Interviewer: The target is an endonuclease from Candidatus Deianiraea vastatrix, possibly a single domain: MELHIFYCIMIKTSLFNKQHLKGLFGEIFVIMFYFITFHRLLYFRYQSKIGEMDLIFRKDKMIIFCEVKTRLGLKLDIDVIANSISFHQRQRLAKSCQNFISKSKRYKDFDYRIDLAIVNSFFRKPFIIKHFL

The starting design is a 78-residue minibinder: DEEAIKKLIKILVKFIKDAAKLREKYGDDEEKLKKIYKEFLEEVSEILDKHGIPKEIKEAYLDFLANMMQENLEEMKK

A model of the two together, with the target as the first chain:
């Protein structure tokens, strides 16, 4: 079921430069964290006319949209990273999430939330801001 | 450094794929999942050794991963 996602990740891994590889690793590290906490990955880098969404999970009857920011540096302030996401970027993400739900026959009656996952070290679990939007 | 990141990505993807397949086929089987966790940790250890990571840093990282996986196993029992 999710094999297509993993195949795409493996192809991108062989083609990407160092900067893109750190971002990819951060996203996959977040996927592992959500999987371990019993979330099911539905989509990776979902494309829509409104915008791209990094990760889409399901847990029970809830859809979780997760935006991932990988900013390596143990001294980086989590609040500064979260606040660096502009009002317009937040609006586009929120609209993209609502559009996904409204167009989905399967998930249109699900509750949803939008999380921000900040990866500032690969030696610590991601910092999750639930209900970021 | 770049090559280490590529190898870690591949191992992490393999781990998620194997664990997801196990969950679909057998549900949450603690003993089979422990085996996958052990294999994953061994592969991470080998990569860190090959790239000259100091033993103390390697052991701290492996302990971090192991503790995270143990928390998952305890949640399964609830």
């Amino acid at each position: 079921m999710e094999l297509h996602i993993f195949y795409c990740i493996m192809i991108k891994t062989s083609l990407f430069n160092k900067q893109h590889l750190k971002g990819l690793f951060g996203e996959i590290f977040v996927i592992m964290f959500y999987f371990i906490t019993f979330h099911r990955l539905l989509y990776f880098r979902y494309q829509s006319k409104i915008g791209e969404m990094d990760l889409i999970f399901r847990k029970d009857k809830m859809i979780i949209f997760c935006e991932v920011k990988t900013r390596l540096g143990l001294k980086l302030d989590i609040d500064v990273i979260a606040n660096s996401i502009s009002f317009h970027q937040r609006q586009r993400l929120a609209k993209s999430c609502q559009n996904f739900i409204s167009k989905s026959k399967r998930y249109k009656d699900f509750d949803y939330r939008i999380d921000l996952a900040i990866v500032n070290s690969f030696f610590r679990k991601p910092f999750i801001i639930k209900h970021f939007l | 450094d770049e090559e280490a990141i590529k190898k870690l990505i591949k191992i992490l993807v393999k781990f998620i794929k194997d664990a997801a397949k196990l969950r679909e086929k057998y549900g949450d089987d603690e003993e089979k999942l422990k085996k996958i966790y052990k294999e994953f940790l061994e592969e991470v250890s080998e990569i860190l050794d090959k790239h000259g990571i100091p033993k103390e840093i390697k052991e701290a990282y492996l302990d971090f991963l192991a503790n995270m996986m143990q928390e998952n196993l305890e949640e399964m029992k609830k």

Where does it sit?

Designer: On a largely hydrophobic surface. Binder helix 1 lies along target F6, M10, L21, F25, I28, M32 and F35, while helix 3 reaches target I36, F38 and the F122–K125 loop. Every structure and outcome here comes from computation, not measurement.

Interviewer: With that as the working design, is I16K+R23Y+E24S worse at binding?

Designer: Yes, it is predicted to be far worse, with no reliable placement. In helix 1, I16 normally nestles against target F6, I31 and M32, where burying lysine is probably costly. R23, which hydrogen-bonds to the backbone of target F35, also changes, so the blame may be shared.

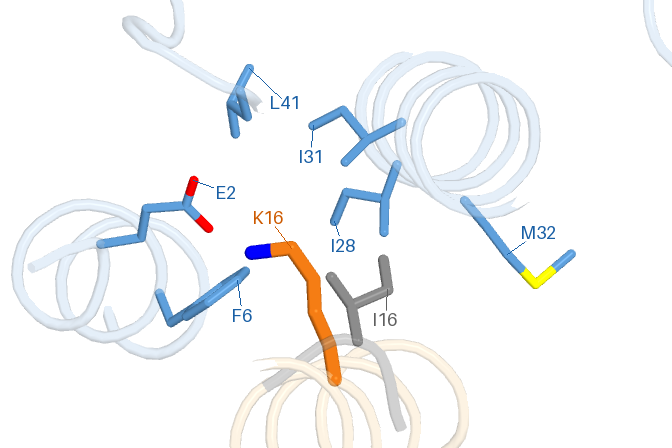
I16K overlaid on the earlier pose, with the old side chain gray, the new one orange and target residues including F6, I31 and M32 blue. Only one of the repeated predictions is pictured each time, with dashes for its possible hydrogen bonds; only those that persist from model to model count as bonds in the text.

Interviewer: Does Y61F+F64L+M68L improve recognition of the target?

Designer: No, predicted recognition worsens, and the binder's position becomes uncertain. All three original helix 3 residues touch the target's F122–K125 loop. Losing the broadly packed F64 ring may matter, but this step doesn't isolate it.

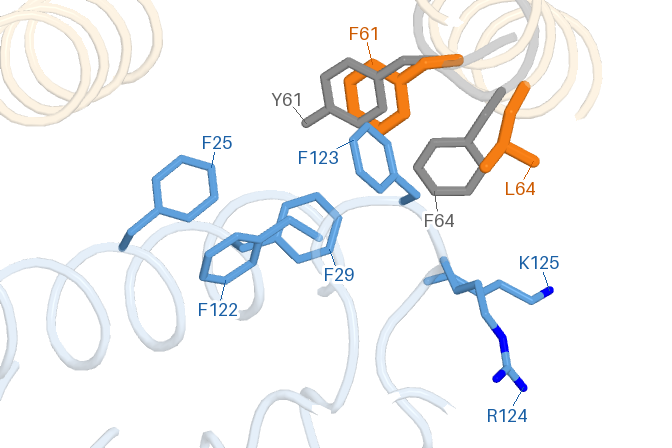
F64L and Y61F overlaid on the earlier pose, near target F29 and F122–K125.

Interviewer: Would K6E+I16V+F64Y hold the target more firmly?

Designer: No, less firmly in the prediction. Binder V16 keeps isoleucine's partners, though it may fill the space less well. E6 loses target T13, and Y64 retains target K125 but gives up F29, F123 and R124, perhaps because its hydroxyl fits poorly.

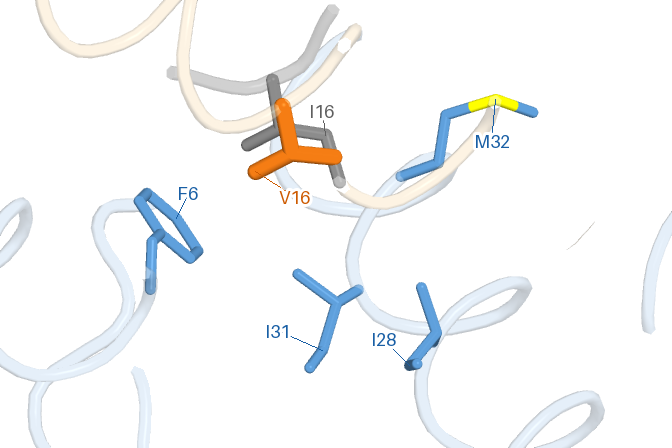
I16V among target F6, I28, I31 and M32.

Interviewer: How does V13I+L33M+Y61M stack up against the working design?

Designer: Far behind on predicted binding, without a dependable pose. Binder V13 is enclosed by target F6, I9, M10 and I28, so even one extra carbon might crowd it. The other two replacements could also contribute.

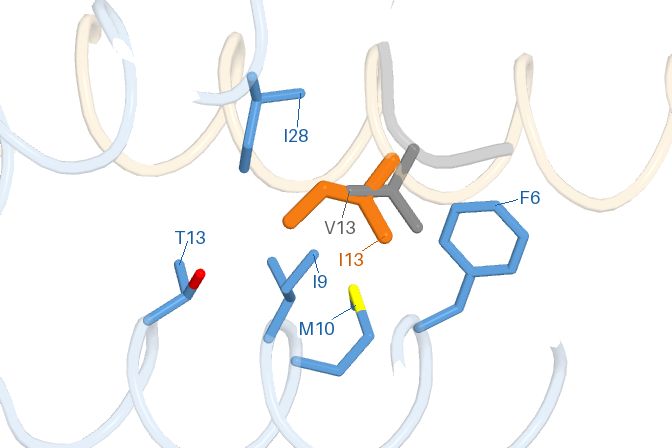
V13I overlaid on the earlier pose, near target F6, I9, M10 and I28.

Interviewer: Is A4F+R23Q+N72G a worse binder?

Designer: No, it is predicted to be far better and becomes the working design. Binder Q23 still rests against target F35, but hydrogen-bonds to the backbone of H39 instead of F35. A neutral amide may suit the vicinity of target R40 better than arginine. Binder G72 gives up a hydrogen bond to target I36, and binder F4 makes no consistent contact. Elsewhere, I16 gains target F35 and D28 gains target F38. No single replacement can take the credit.

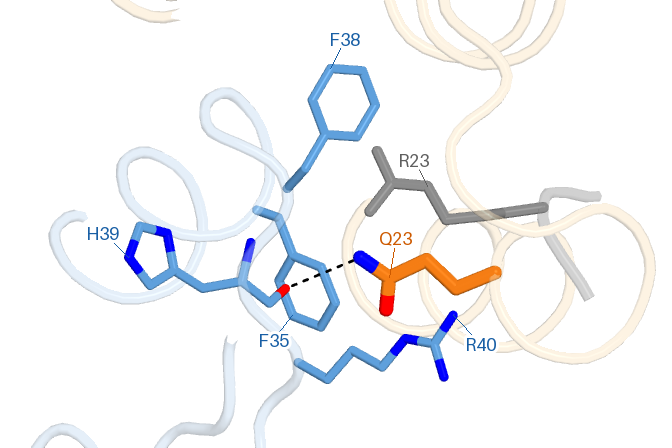
R23Q beside target F35, F38, H39 and R40.

Interviewer: Does I5E+I9N+L12K confer better recognition?

Designer: No, modelled recognition worsens sharply, with no trustworthy placement. The original residues form a nonpolar stripe on helix 1 against target L21, L24, F25, I28 and M32. Polar or charged groups would probably shed water there without finding compensating partners.

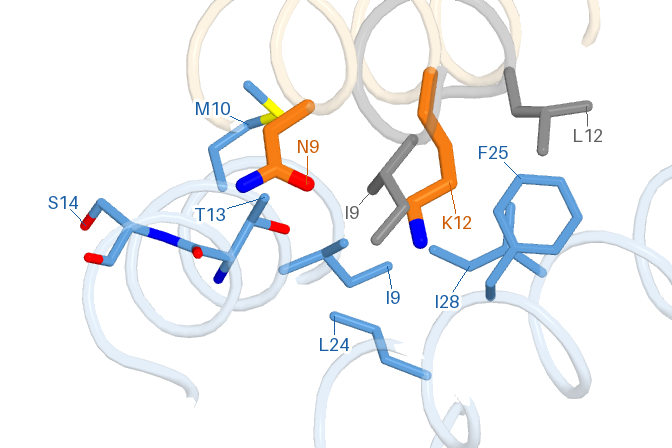
L12K and I9N overlaid on the earlier pose, near target T13, L24, F25 and I28.

Interviewer: Would K6A+K10F+M69L give a firmer hold?

Designer: No, the expected hold is about the same, so the working design stays. Binder F10 keeps target M10, and L69 keeps target I36. A6 lets go of target T13 and L21, suggesting those lysine contacts are dispensable.

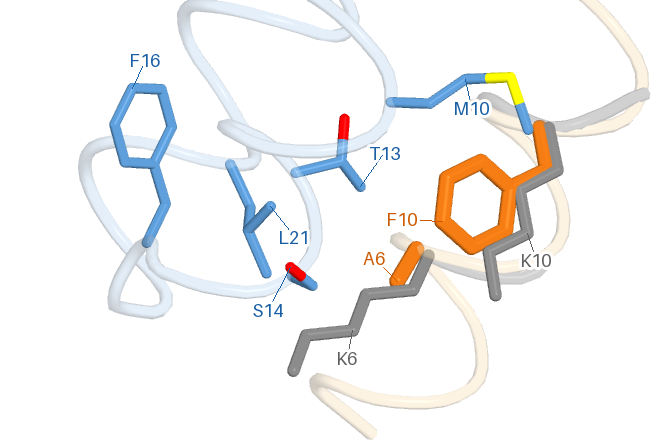
K6A and K10F near target M10, T13 and L21.

Interviewer: Where does I5S+F40Y+M68L stand on binding?

Designer: Far behind, as predicted. The small, polar S5 loses target L21 and K22, a plausible cause. Binder Y40, in helix 2, still meets target M32, although its hydroxyl may carry a cost. L68 keeps methionine's partners and adds target I36.

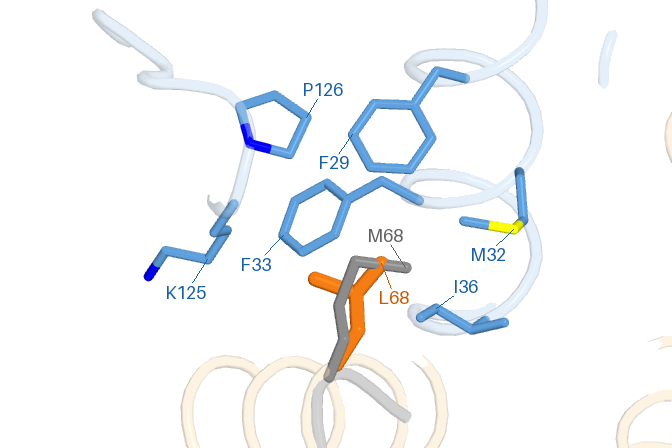
M68L near target F29, F33, I36 and K125.

Interviewer: Is A20N+L33E+F64L worse than the working design?

Designer: Yes, computed binding is far worse. Binder L64 keeps only target R124, and E33 merely grazes target F38, whose ring likely prefers a nonpolar neighbour. Binder position 20 switches from target M1 to F35, and Q23's hydrogen bond to target H39 disappears.

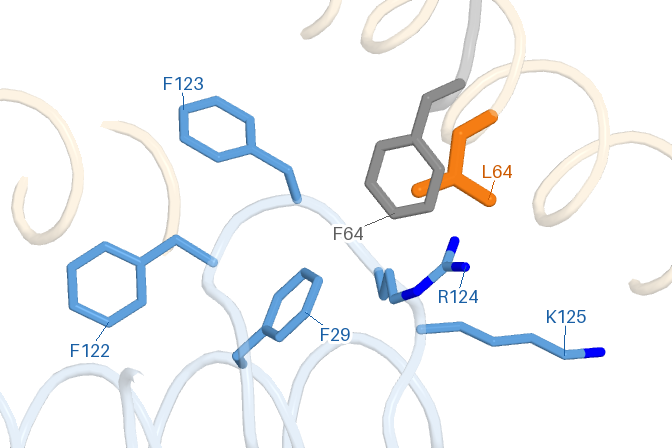
F64L near target F29, F123, R124 and K125.

Interviewer: Does recognition improve with I5Y+F64V+M68P?

Designer: No, it is predicted to worsen greatly. Binder Y5 reaches new partners, target F25, L72 and F122, but V64 keeps only target R124 and P68 only target F33. Proline may also distort helix 3, since it cannot donate a backbone hydrogen bond.

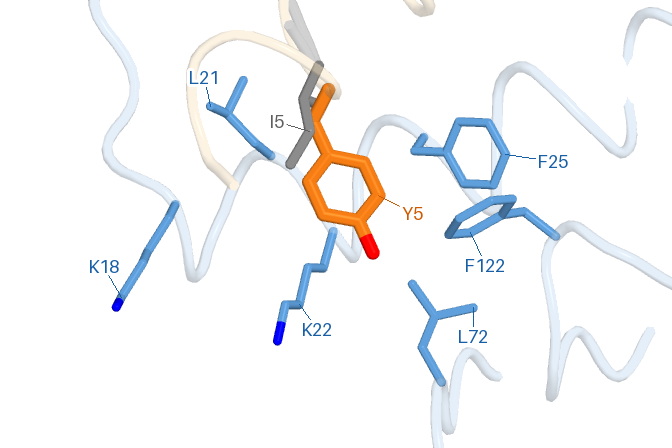
I5Y near target K22, F25, L72 and F122.

Interviewer: With L12V+I16W+F40S, would the binder hold on more firmly?

Designer: No, much less firmly by prediction, and its placement is unresolved. Binder L12, I16 and F40 converge on target M32. Shrinking two while enlarging the third probably spoils that cluster's fit.

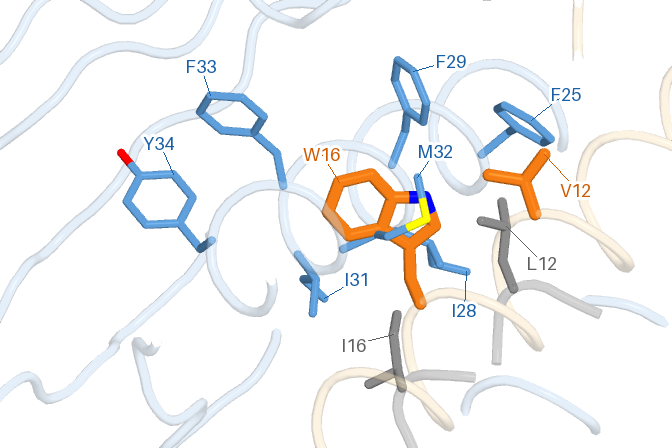
I16W and L12V overlaid on the earlier pose, near target F25, I28, I31 and M32.

Interviewer: How does A20R+F40L+M68A compare?

Designer: It falls behind in predicted binding. Binder R20 forms a salt bridge with target E2 but also approaches the like-charged target R40. Meanwhile, the smaller L40 loses target M32, and A68 only brushes the surface. The new ion pair apparently cannot offset these costs.

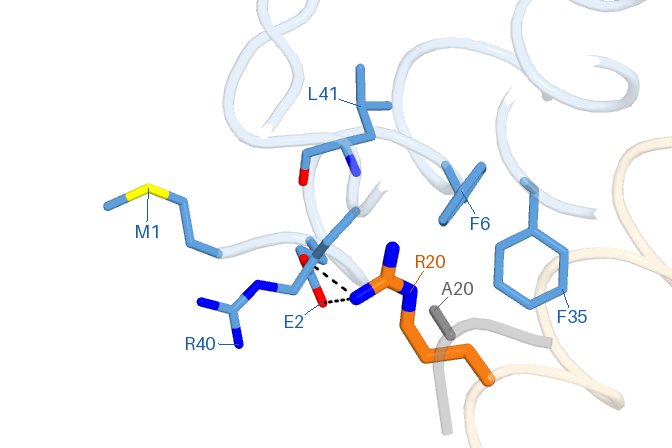
A20R near target E2, F35 and R40.

Interviewer: Is F15L+E24D+Y37F worse at binding?

Designer: Yes, far worse in the prediction, with no credible pose. Binder F15 normally touches target M32, Y37 in helix 2 touches target I36, and E24 skims target M1. These look like mild replacements, and the contacts don't explain so large a drop.

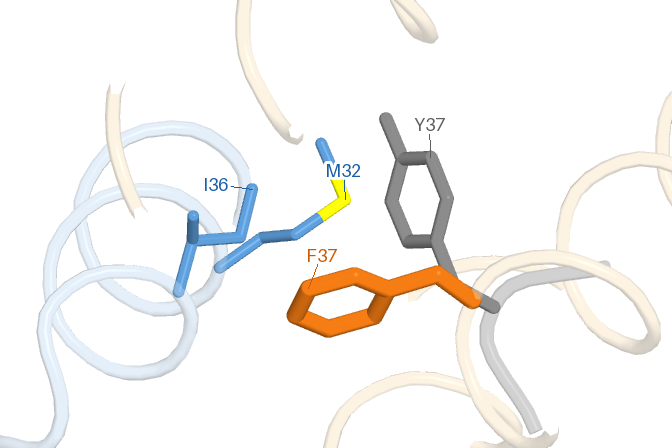
Y37F overlaid on the earlier pose, beside target M32 and I36.

Interviewer: Does K6W+E30Y+L33Y improve recognition?

Designer: No, computed recognition is much poorer. Binder W6 keeps target T13 but loses L21, while I9 loses target T13 and V13 loses target M10. In helix 2, Y33 still meets target F38, and Y30 finds no lasting partner. The added bulk may disturb how helix 1 sits.

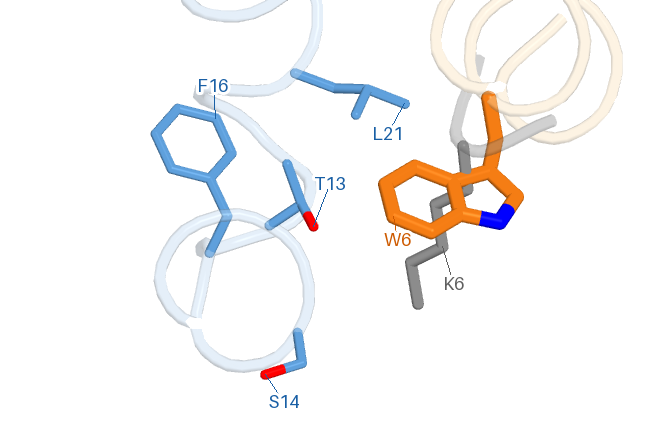
K6W near target T13, F16 and L21.

Interviewer: Would L33V+Y61K+M68L grip more firmly?

Designer: Yes, it is predicted to hold more firmly, and all three join the working design. Binder L68 adds target I36 to F29, F33 and K125, so branched leucine may suit that patch. V33 keeps target F38, and K61 stays against target F123 despite losing the hydrogen bond to F122's backbone. Binder L8 and L12 also gain target F122. M68L appears in two losing steps as well, so the gain belongs to this combination.

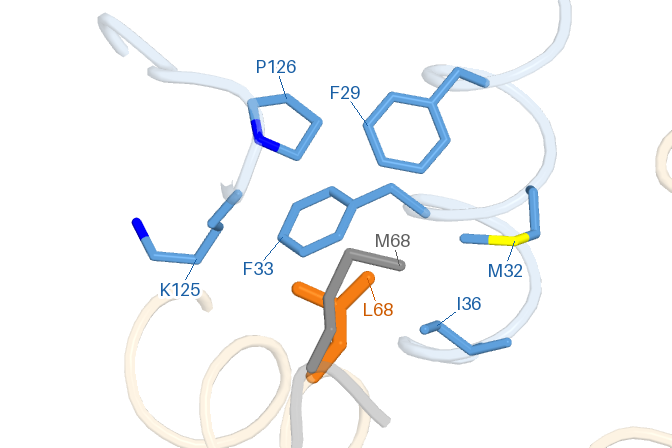
M68L among target F29, F33, I36 and K125.

Interviewer: How does K6I+L12I+M76L stack up against that?

Designer: Behind it in modelled binding. Binder M76, near the end of helix 3, lies against target F33, Y34, T37 and H39, with a backbone hydrogen bond to target K130; leucine keeps none of this. I12 loses target F29, suggesting that shape matters even between isomers, while I6 retains target L21.

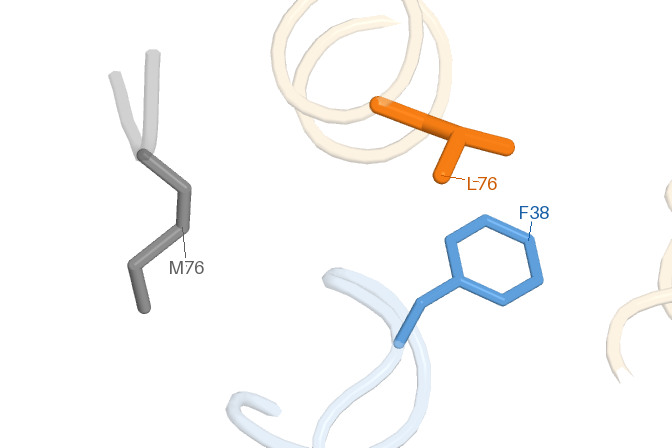
M76L near target F38, with the old binder overlaid on the new pose.

Interviewer: Which design comes out best overall?

Designer: The one carrying A4F+R23Q+L33V+Y61K+M68L+N72G, predicted to bind far better than the start, with a confidently modelled interface: DEEFIKKLIKILVKFIKDAAKLQEKYGDDEEKVKKIYKEFLEEVSEILDKHGIPKEIKEAKLDFLANLMQEGLEEMKK

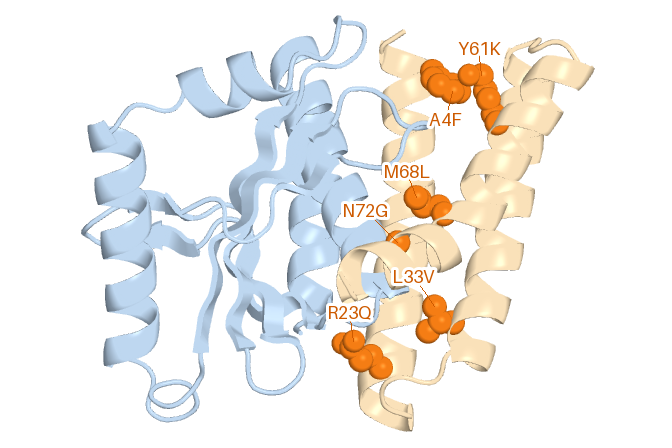
The final complex, with the target pale blue, the binder pale orange and side chains that differ from the start as orange spheres.

Interviewer: So what does this target want from a binder?

Designer: The predictions favor a closely fitted hydrophobic face on helix 1: aliphatic I5, I9, L12, V13 and I16, plus aromatic F15, covering target F6, M10, L21, F25, I28 and M32. Beside it, they favor neutral Q23, hydrogen-bonding to target H39 and R40.

In helix 2, the favored design puts nonpolar V33 against target F38, and the Y37 and F40 rings against target I36 and M32. In helix 3, it keeps phenylalanine at 64 for target F123–K125, leucine at 68 for target F29, F33 and I36, and flexible methionine at 76.

Because the replacements come in groups, these preferences are inferences. Binder positions 6, 10 and 61 tolerate some change, but every step altering 5, 12, 16, 40 or 64 loses ground. The predictions argue against polar groups in the hydrophobic stripe, reshaping its central side chains, and proline within helix 3.